The target is a carrier domain-containing protein from an unclassified Azospirillum.

Target sequence: MAVIRQVEAAIRTALFDPDILVDEQTTAADVDGWDSLSHVRIILEIEKRLGISIDGSEASYVKTVGELVDLIGRILSRSGKVIQR

Starting binder sequence: SEFIKFIFDILRSLPDMSEEELEETLEFFEKEIKENKDPFEIRYAAAAYELTKEELEKKKKAQ

All structures and effects on binding described here are computed predictions, with no experimental measurement behind them.

The first step makes the mutation R43A in helix 3 of the binder, and the modelled interface is essentially unchanged. Binder Arg43 only grazes target Ser36, and alanine does the same, so the long, charged side chain appears to add little. Binder Phe8 and Leu11 pick up packing against target Leu44, without evident benefit. The starting design remains the running best.

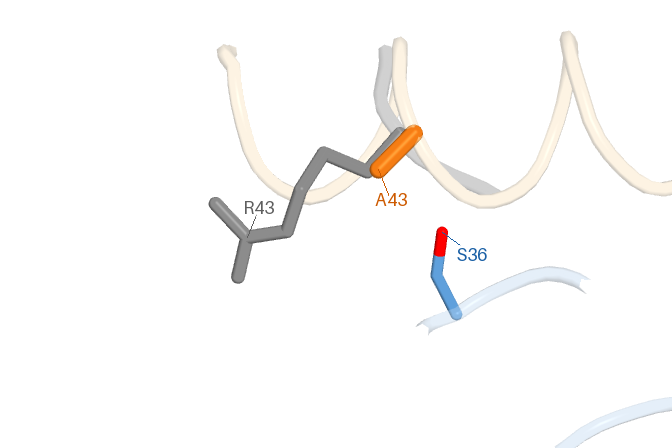
R43A beside target Ser36, with the old side chain in gray, the new one in orange and the target in blue. In every panel, a dashed line is a polar contact in that particular model; the text goes by what most predictions agree on, which may be fewer bonds.

With R12H in helix 1 and F40S in helix 3, the modelled interface deteriorates. Binder Arg12 forms a salt bridge with target Glu47 and a hydrogen bond to the backbone of target Ile54; the shorter, usually neutral histidine makes only a hydrogen bond to Glu47. Binder Phe40 rests against target Ser60 and Tyr61, whereas serine finds no lasting contact. Either loss could account for the result, and neither mutation is kept.

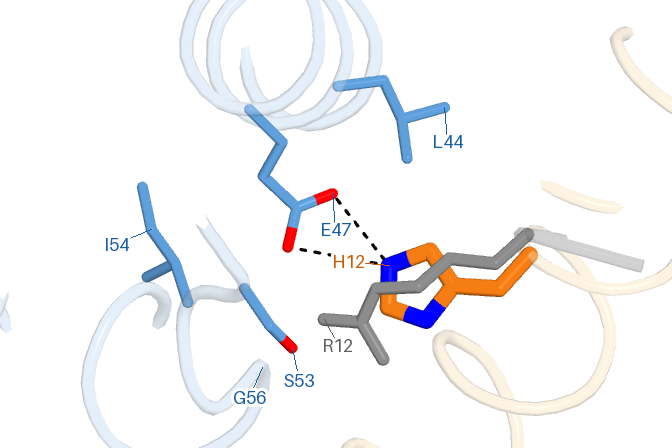
R12H with target Leu44, Glu47, Ser53, Ile54 and Gly56.

The next step pairs E50Q with L51I in helix 3, and the modelled interface improves. Binder Gln50 lies against target Leu37 as the glutamate did, and binder Ile51 retains the leucine's packing with target Leu37, Val40 and Arg41. Elsewhere, binder Leu11 gains contact with target Leu44. Removing a charge beside a nonpolar patch may help, as may the different branching of isoleucine, but the nearly identical contacts do not single out a cause. Both mutations enter the running best.

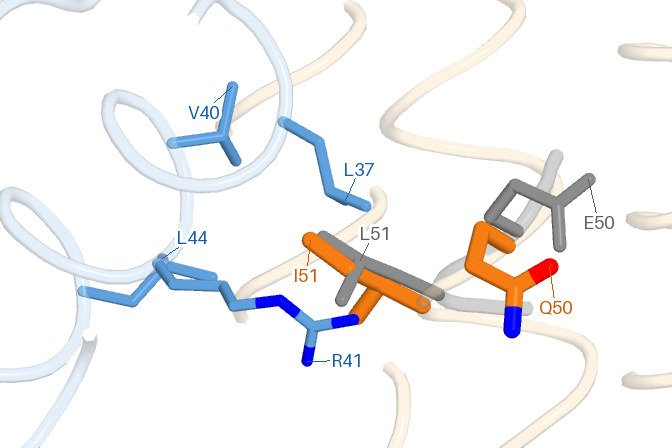
E50Q and L51I with target Leu37, Val40, Arg41 and Leu44.

L11R, in helix 1, makes the modelled interface deteriorate sharply. In the running best, binder Leu11 makes a hydrophobic contact with target Leu44. The arginine variant cannot be placed reliably on the target, so its contacts are unknown. A long, charged side chain is probably hard to accommodate against this nonpolar surface, and Leu11 stays.

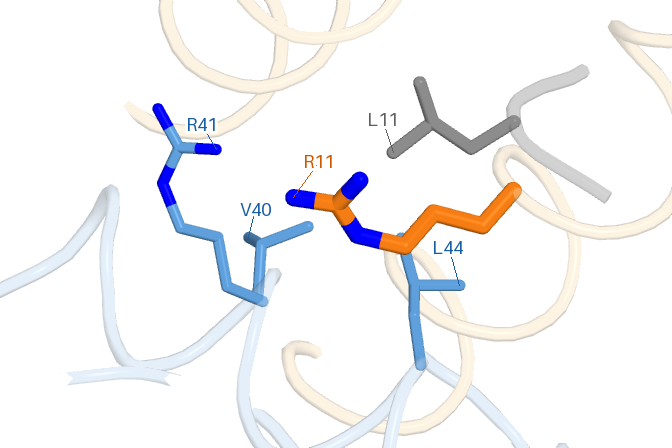
L11R superimposed on the earlier design's pose, with target Val40, Arg41 and Leu44.

When R12K is combined with Y44T in helix 3, the modelled interface deteriorates markedly. Binder Lys12 preserves the packing and salt bridge with target Glu47, but hydrogen-bonds to target Ser53 instead of the Ile54 backbone. Binder Tyr44 covers target Val40 and Ser60, while the much smaller threonine holds no stable contact; binder Ile4 also loses its packing with Ser60. A positive charge at position 12 is therefore not enough to sustain this variant, although the missing aromatic ring could explain much of the damage. The pair is discarded.

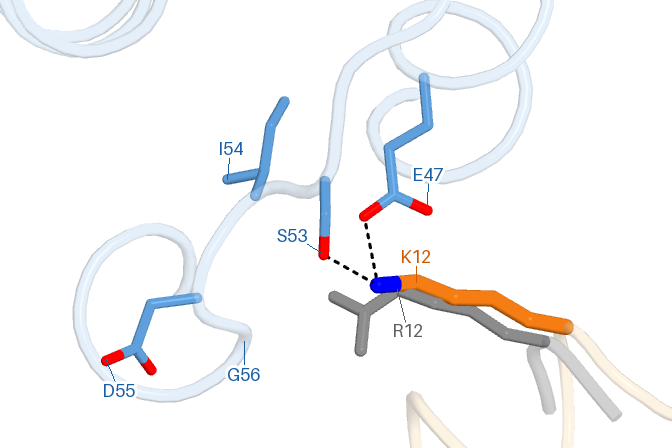
R12K with target Glu47 and the stretch from Ser53 to Gly56.

The mutations I4T, in helix 1, and I51Y together bring a large deterioration of the modelled interface. Binder Ile4 sits against target Gly56 and Ser60; threonine keeps the Ser60 contact and adds a hydrogen bond there, but gives up Gly56. Binder Tyr51 meets target Arg41 and Leu44, leaving the Leu37 and Val40 surface that isoleucine occupies. The ring may be too bulky for that site, and the new hydrogen bond does not seem to repay the lost packing. The two effects cannot be separated, and both isoleucines remain.

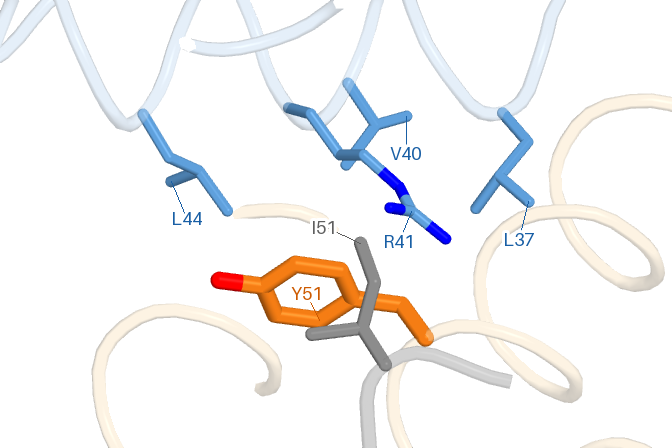
I51Y with target Leu37, Val40, Arg41 and Leu44.

R12F is made on its own, and the modelled interface deteriorates severely. No dependable arrangement of the complex emerges for this variant. Phenylalanine has neither the charge to pair with target Glu47 nor a side-chain donor for the backbone of target Ile54. Because nothing else is mutated, the step points to binder Arg12 as an important residue, probably through these polar contacts. The arginine is retained.

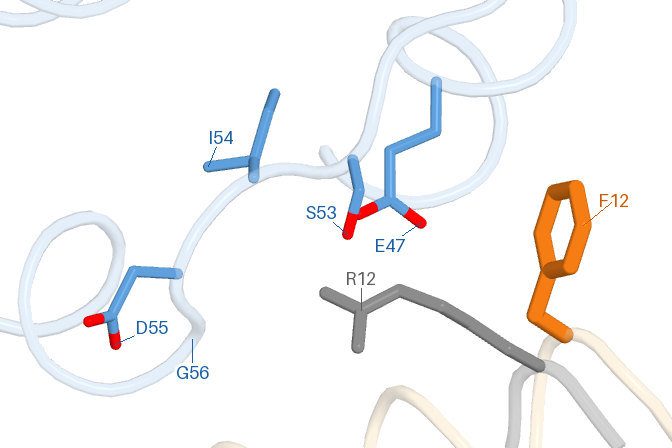
R12F with target Glu47, Ser53, Ile54, Asp55 and Gly56.

After the neighbouring helix 1 mutations I4V and K5L, the modelled interface deteriorates substantially. Binder Val4, a carbon smaller than isoleucine, still touches target Gly56 but no longer reaches Ser60. Binder Leu5, like the lysine before it, only skims target Asp55 and Ser57. Farther away, binder Phe8 gains packing with target Leu44, while binder Phe40 loses target Tyr61. Looser packing around Ser60 and Tyr61 is a plausible cause, though a leucine beside polar residues may also carry a cost. The running best is unchanged.

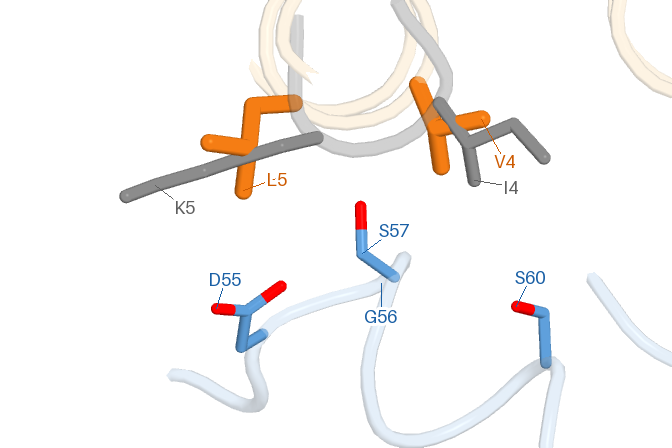
I4V and K5L with target Asp55, Gly56, Ser57 and Ser60.

Pairing R12Q with F40Y causes the modelled interface to deteriorate greatly. The variant's position on the target is too uncertain for contacts to be assigned. Glutamine can donate hydrogen bonds, but being neutral it cannot replace the salt bridge from binder Arg12 to target Glu47, which fits the setback seen with R12F. Whether a tyrosine at binder position 40 suits target Ser60 and Tyr61 remains unresolved. Neither mutation is carried forward.

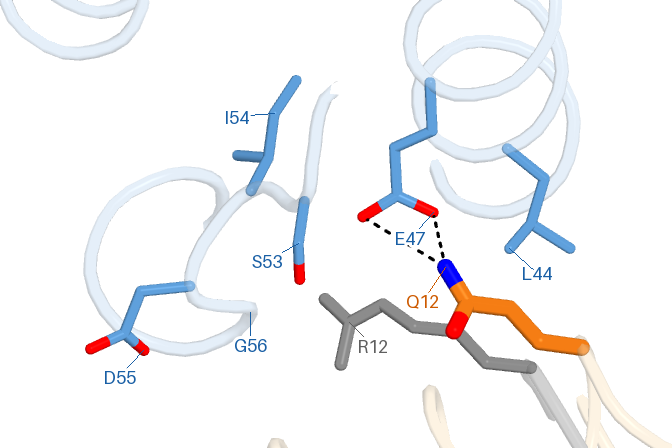
R12Q with target Leu44, Glu47 and the stretch from Ser53 to Gly56.

With K5S alone, the modelled interface improves. Where binder Lys5 makes only glancing contact with target Asp55 and Ser57, serine hydrogen-bonds to Asp55 and to the backbone of Ser57. Lysine might look like the natural partner for an aspartate, but a short side chain with a hydroxyl appears better placed here, where a target loop runs into a helix. It also has less flexibility to lose on forming a contact. Ser5 joins the running best.

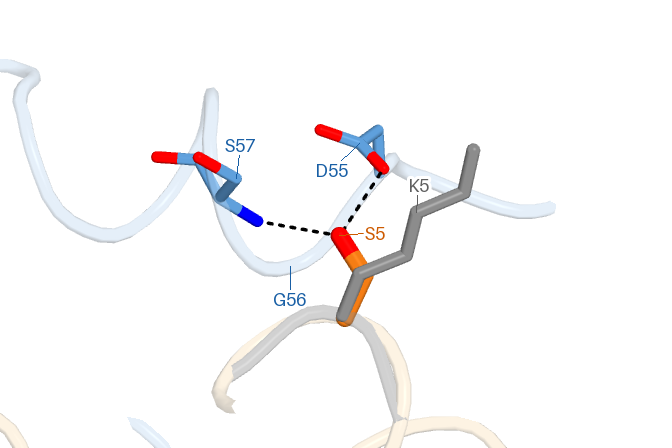
K5S with target Asp55, Gly56 and Ser57.

The following step introduces F8Q in helix 1, and the modelled interface deteriorates. The ring of binder Phe8 nestles among target Val40, Ile43, Leu44 and Gly56. Glutamine exchanges that packing for hydrogen bonds to the backbone of target Ile54 and Gly56. Binder Ala47 gains contact with target Val40, but binder Ile4 loses target Ser60, and binder Ser5 loses its bonds to target Asp55 and Ser57. The ring seems both to fill a hydrophobic site and to keep its neighbours in position, and it is kept.

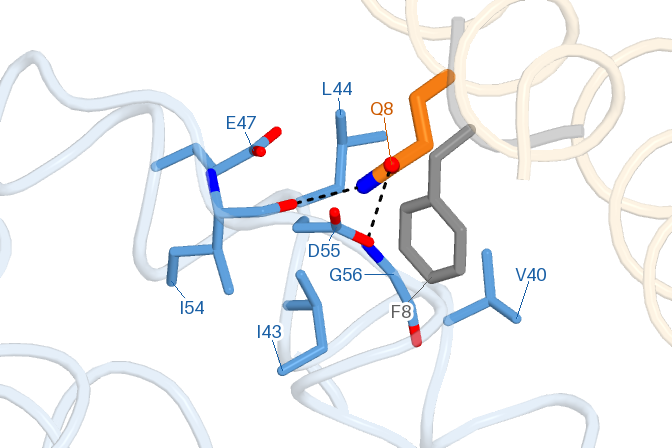
F8Q with target Val40, Ile43, Leu44, Glu47 and the stretch from Ile54 to Gly56.

I4M leads to a deterioration of the modelled interface. Binder Met4 lies against target Ser57 and Ser60, whereas isoleucine contacts Gly56 and Ser60. Next to it, binder Ser5 loses its hydrogen bond to the Ser57 backbone, and new packing of binder Tyr44 with target Ser36 and His39 does not compensate. The longer, unbranched methionine may disturb the close fit at the start of this target helix. Ile4 stays in the running best.

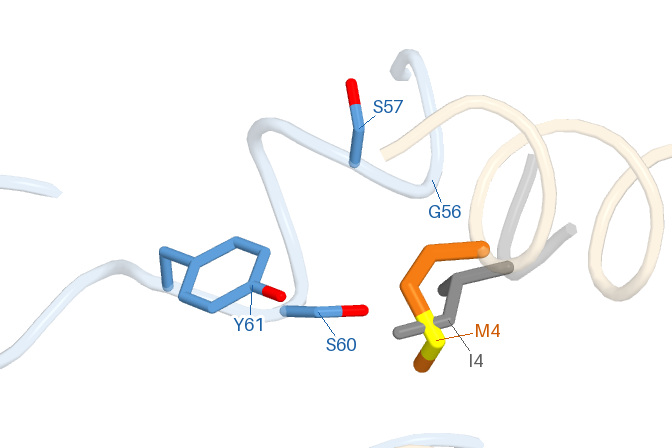
I4M with target Gly56, Ser57, Ser60 and Tyr61.

E23K reverses a charge in helix 2 and leaves the modelled interface much as it was. Neither glutamate nor lysine at binder position 23 makes a persistent contact with the target, which probably explains why the sign of the charge matters so little. The mutation is not adopted.

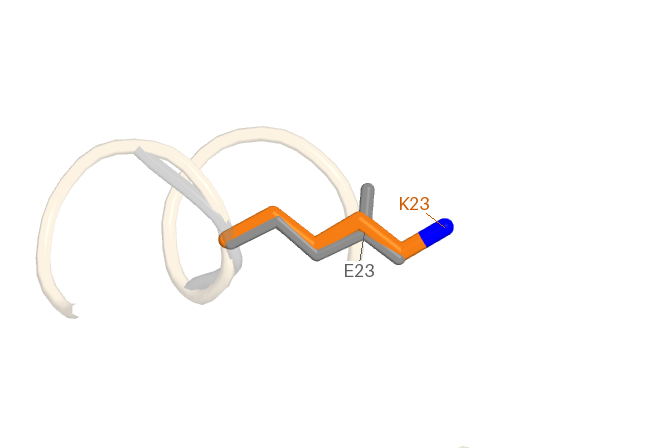
E23K, with no target residue near enough to be drawn.

When S5Y is made together with E54R in helix 3, the modelled interface deteriorates steeply. The running best has hydrogen bonds from binder Ser5 to target Asp55 and Ser57, and a salt bridge from binder Glu54 to target Arg41; the variant yields no trustworthy placement for comparison. Tyrosine may crowd the site that serine fits, and arginine at position 54 would be expected to repel Arg41. Either could be responsible, and both are dropped.

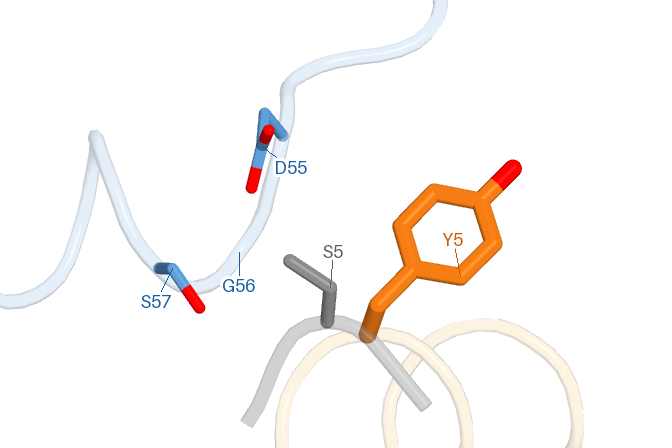
S5Y with target Asp55, Gly56 and Ser57.

On the single mutation I51R, the modelled interface deteriorates heavily. Binder Ile51 packs against target Leu37, Val40 and Arg41, but how the arginine variant would sit is unclear. It would bring a positive charge next to hydrophobic side chains and another arginine, a likely mismatch in both respects. Along with the earlier tyrosine variant, this suggests that the site prefers a compact aliphatic residue. Ile51 is retained.

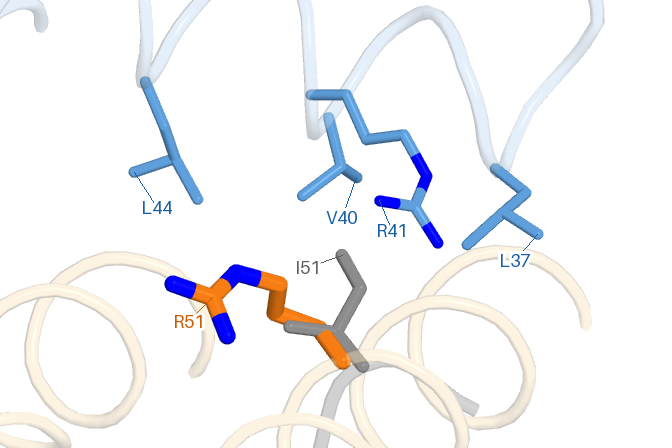
I51R with target Leu37, Val40, Arg41 and Leu44.

F40H exchanges one aromatic ring for another, and the modelled interface improves. Binder His40 preserves the phenylalanine's packing with target Ser60 and Tyr61, and adds hydrogen bonds to the side chain and backbone of Ser60. Binder Tyr44 also gains contact with target His39. Histidine appears to suit this partly polar surface because it offers a flat ring and hydrogen-bonding nitrogens together, whereas the serine tried earlier lacks the reach. His40 becomes part of the running best.

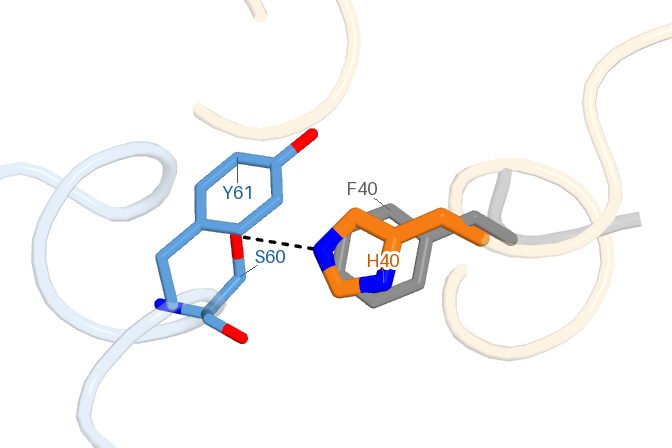
F40H with target Ser60 and Tyr61.

K58A, toward the end of helix 3, has no appreciable effect on the modelled interface. Binder Lys58 does not engage the target in any sustained way, nor does the alanine, so the side chain appears dispensable for the interaction. The running best keeps the lysine.

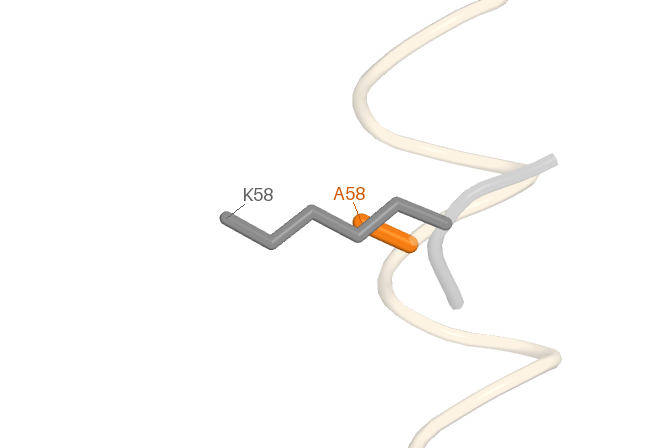
K58A, with no target residue within drawing range.

With L11F, the modelled interface deteriorates. In the current running best, binder Leu11 only brushes target Val40 and Leu44, while phenylalanine packs against Leu37 and Val40. Binder Arg12 gains contact with target Leu44, as do binder Tyr44 and Ala47 with target Ser36. However, binder Ile4 loses target Gly56, binder Phe8 loses target Leu44, and Arg12 no longer bonds to the backbone of target Ile54. The larger ring seems to win its packing by shifting helix 1 away from more valuable contacts. Leu11 remains.

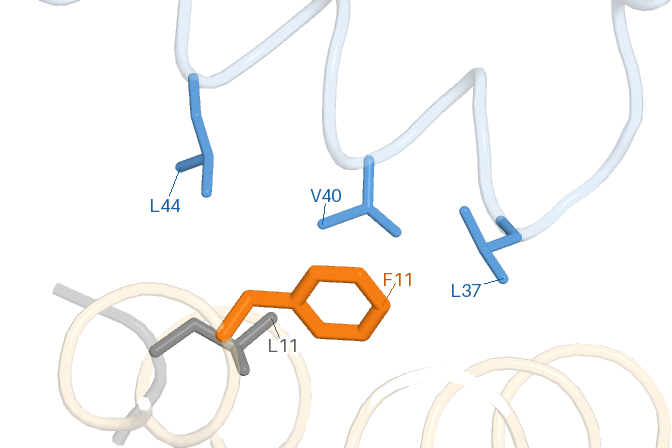
L11F with target Leu37, Val40 and Leu44.

Combining K31R in helix 2 with R43A leaves the modelled interface about level with the running best. Binder position 31 has no consistent target contact as either lysine or arginine, and position 43 again makes only marginal contact with target Ser36 before and after the change. This agrees with the neutral result for R43A alone, and neither mutation is taken up.

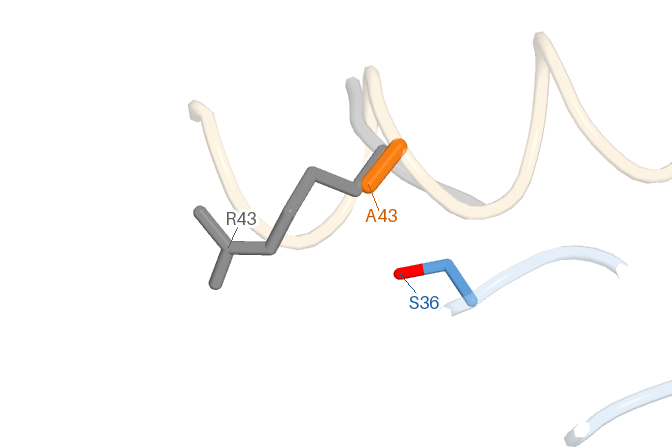
R43A next to target Ser36.

The best design overall carries K5S, F40H, E50Q and L51I. Its modelled interface is greatly improved over that of the starting design and is predicted with confidence.

Final binder sequence: SEFISFIFDILRSLPDMSEEELEETLEFFEKEIKENKDPHEIRYAAAAYQITKEELEKKKKAQ

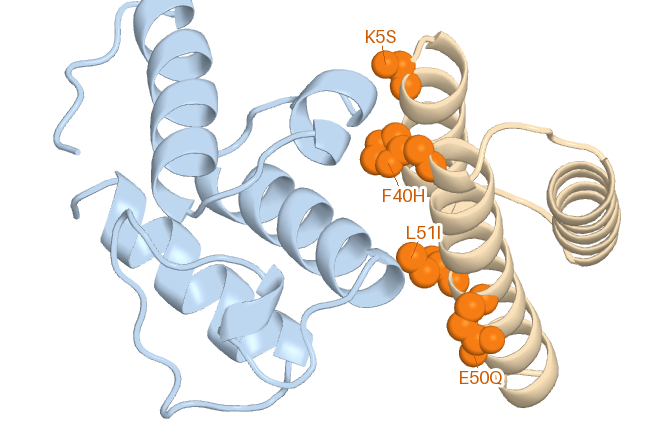
The whole final complex, with the target in pale blue, the binder in pale orange and the side chains that differ from the start as orange spheres.

The predictions favor a binder that uses helices 1 and 3 to cover the target's hydrophobic patch of Leu37, Val40, Ile43 and Leu44 with closely fitting side chains. On the binder, this means aromatic rings at Phe8 and probably Tyr44, a compact aliphatic residue at position 51, and a modest nonpolar one at position 11, with Ala47 and Gln50 lying against target Leu37. The benefit of Gln50 and Ile51 is seen only as a pair. At binder position 4, beside target Gly56, Ser57 and Ser60, no variant with a replacement matches isoleucine.

Around that patch, the predictions favor well-placed polar groups. Binder Arg12 links target Glu47 with the Ile54 backbone, a small hydroxyl at Ser5 engages target Asp55 and Ser57, and a polar ring at His40 both packs and hydrogen-bonds at target Ser60. Binder Glu54 supplies a negative charge opposite target Arg41, although its contribution is not isolated. The changes to avoid are arginine or bulky rings at binder positions 11 and 51, replacement of Arg12, and hydrogen bonds gained at the expense of hydrophobic packing. The mutations tried at binder positions 23, 31, 43 and 58 make little difference to predicted binding.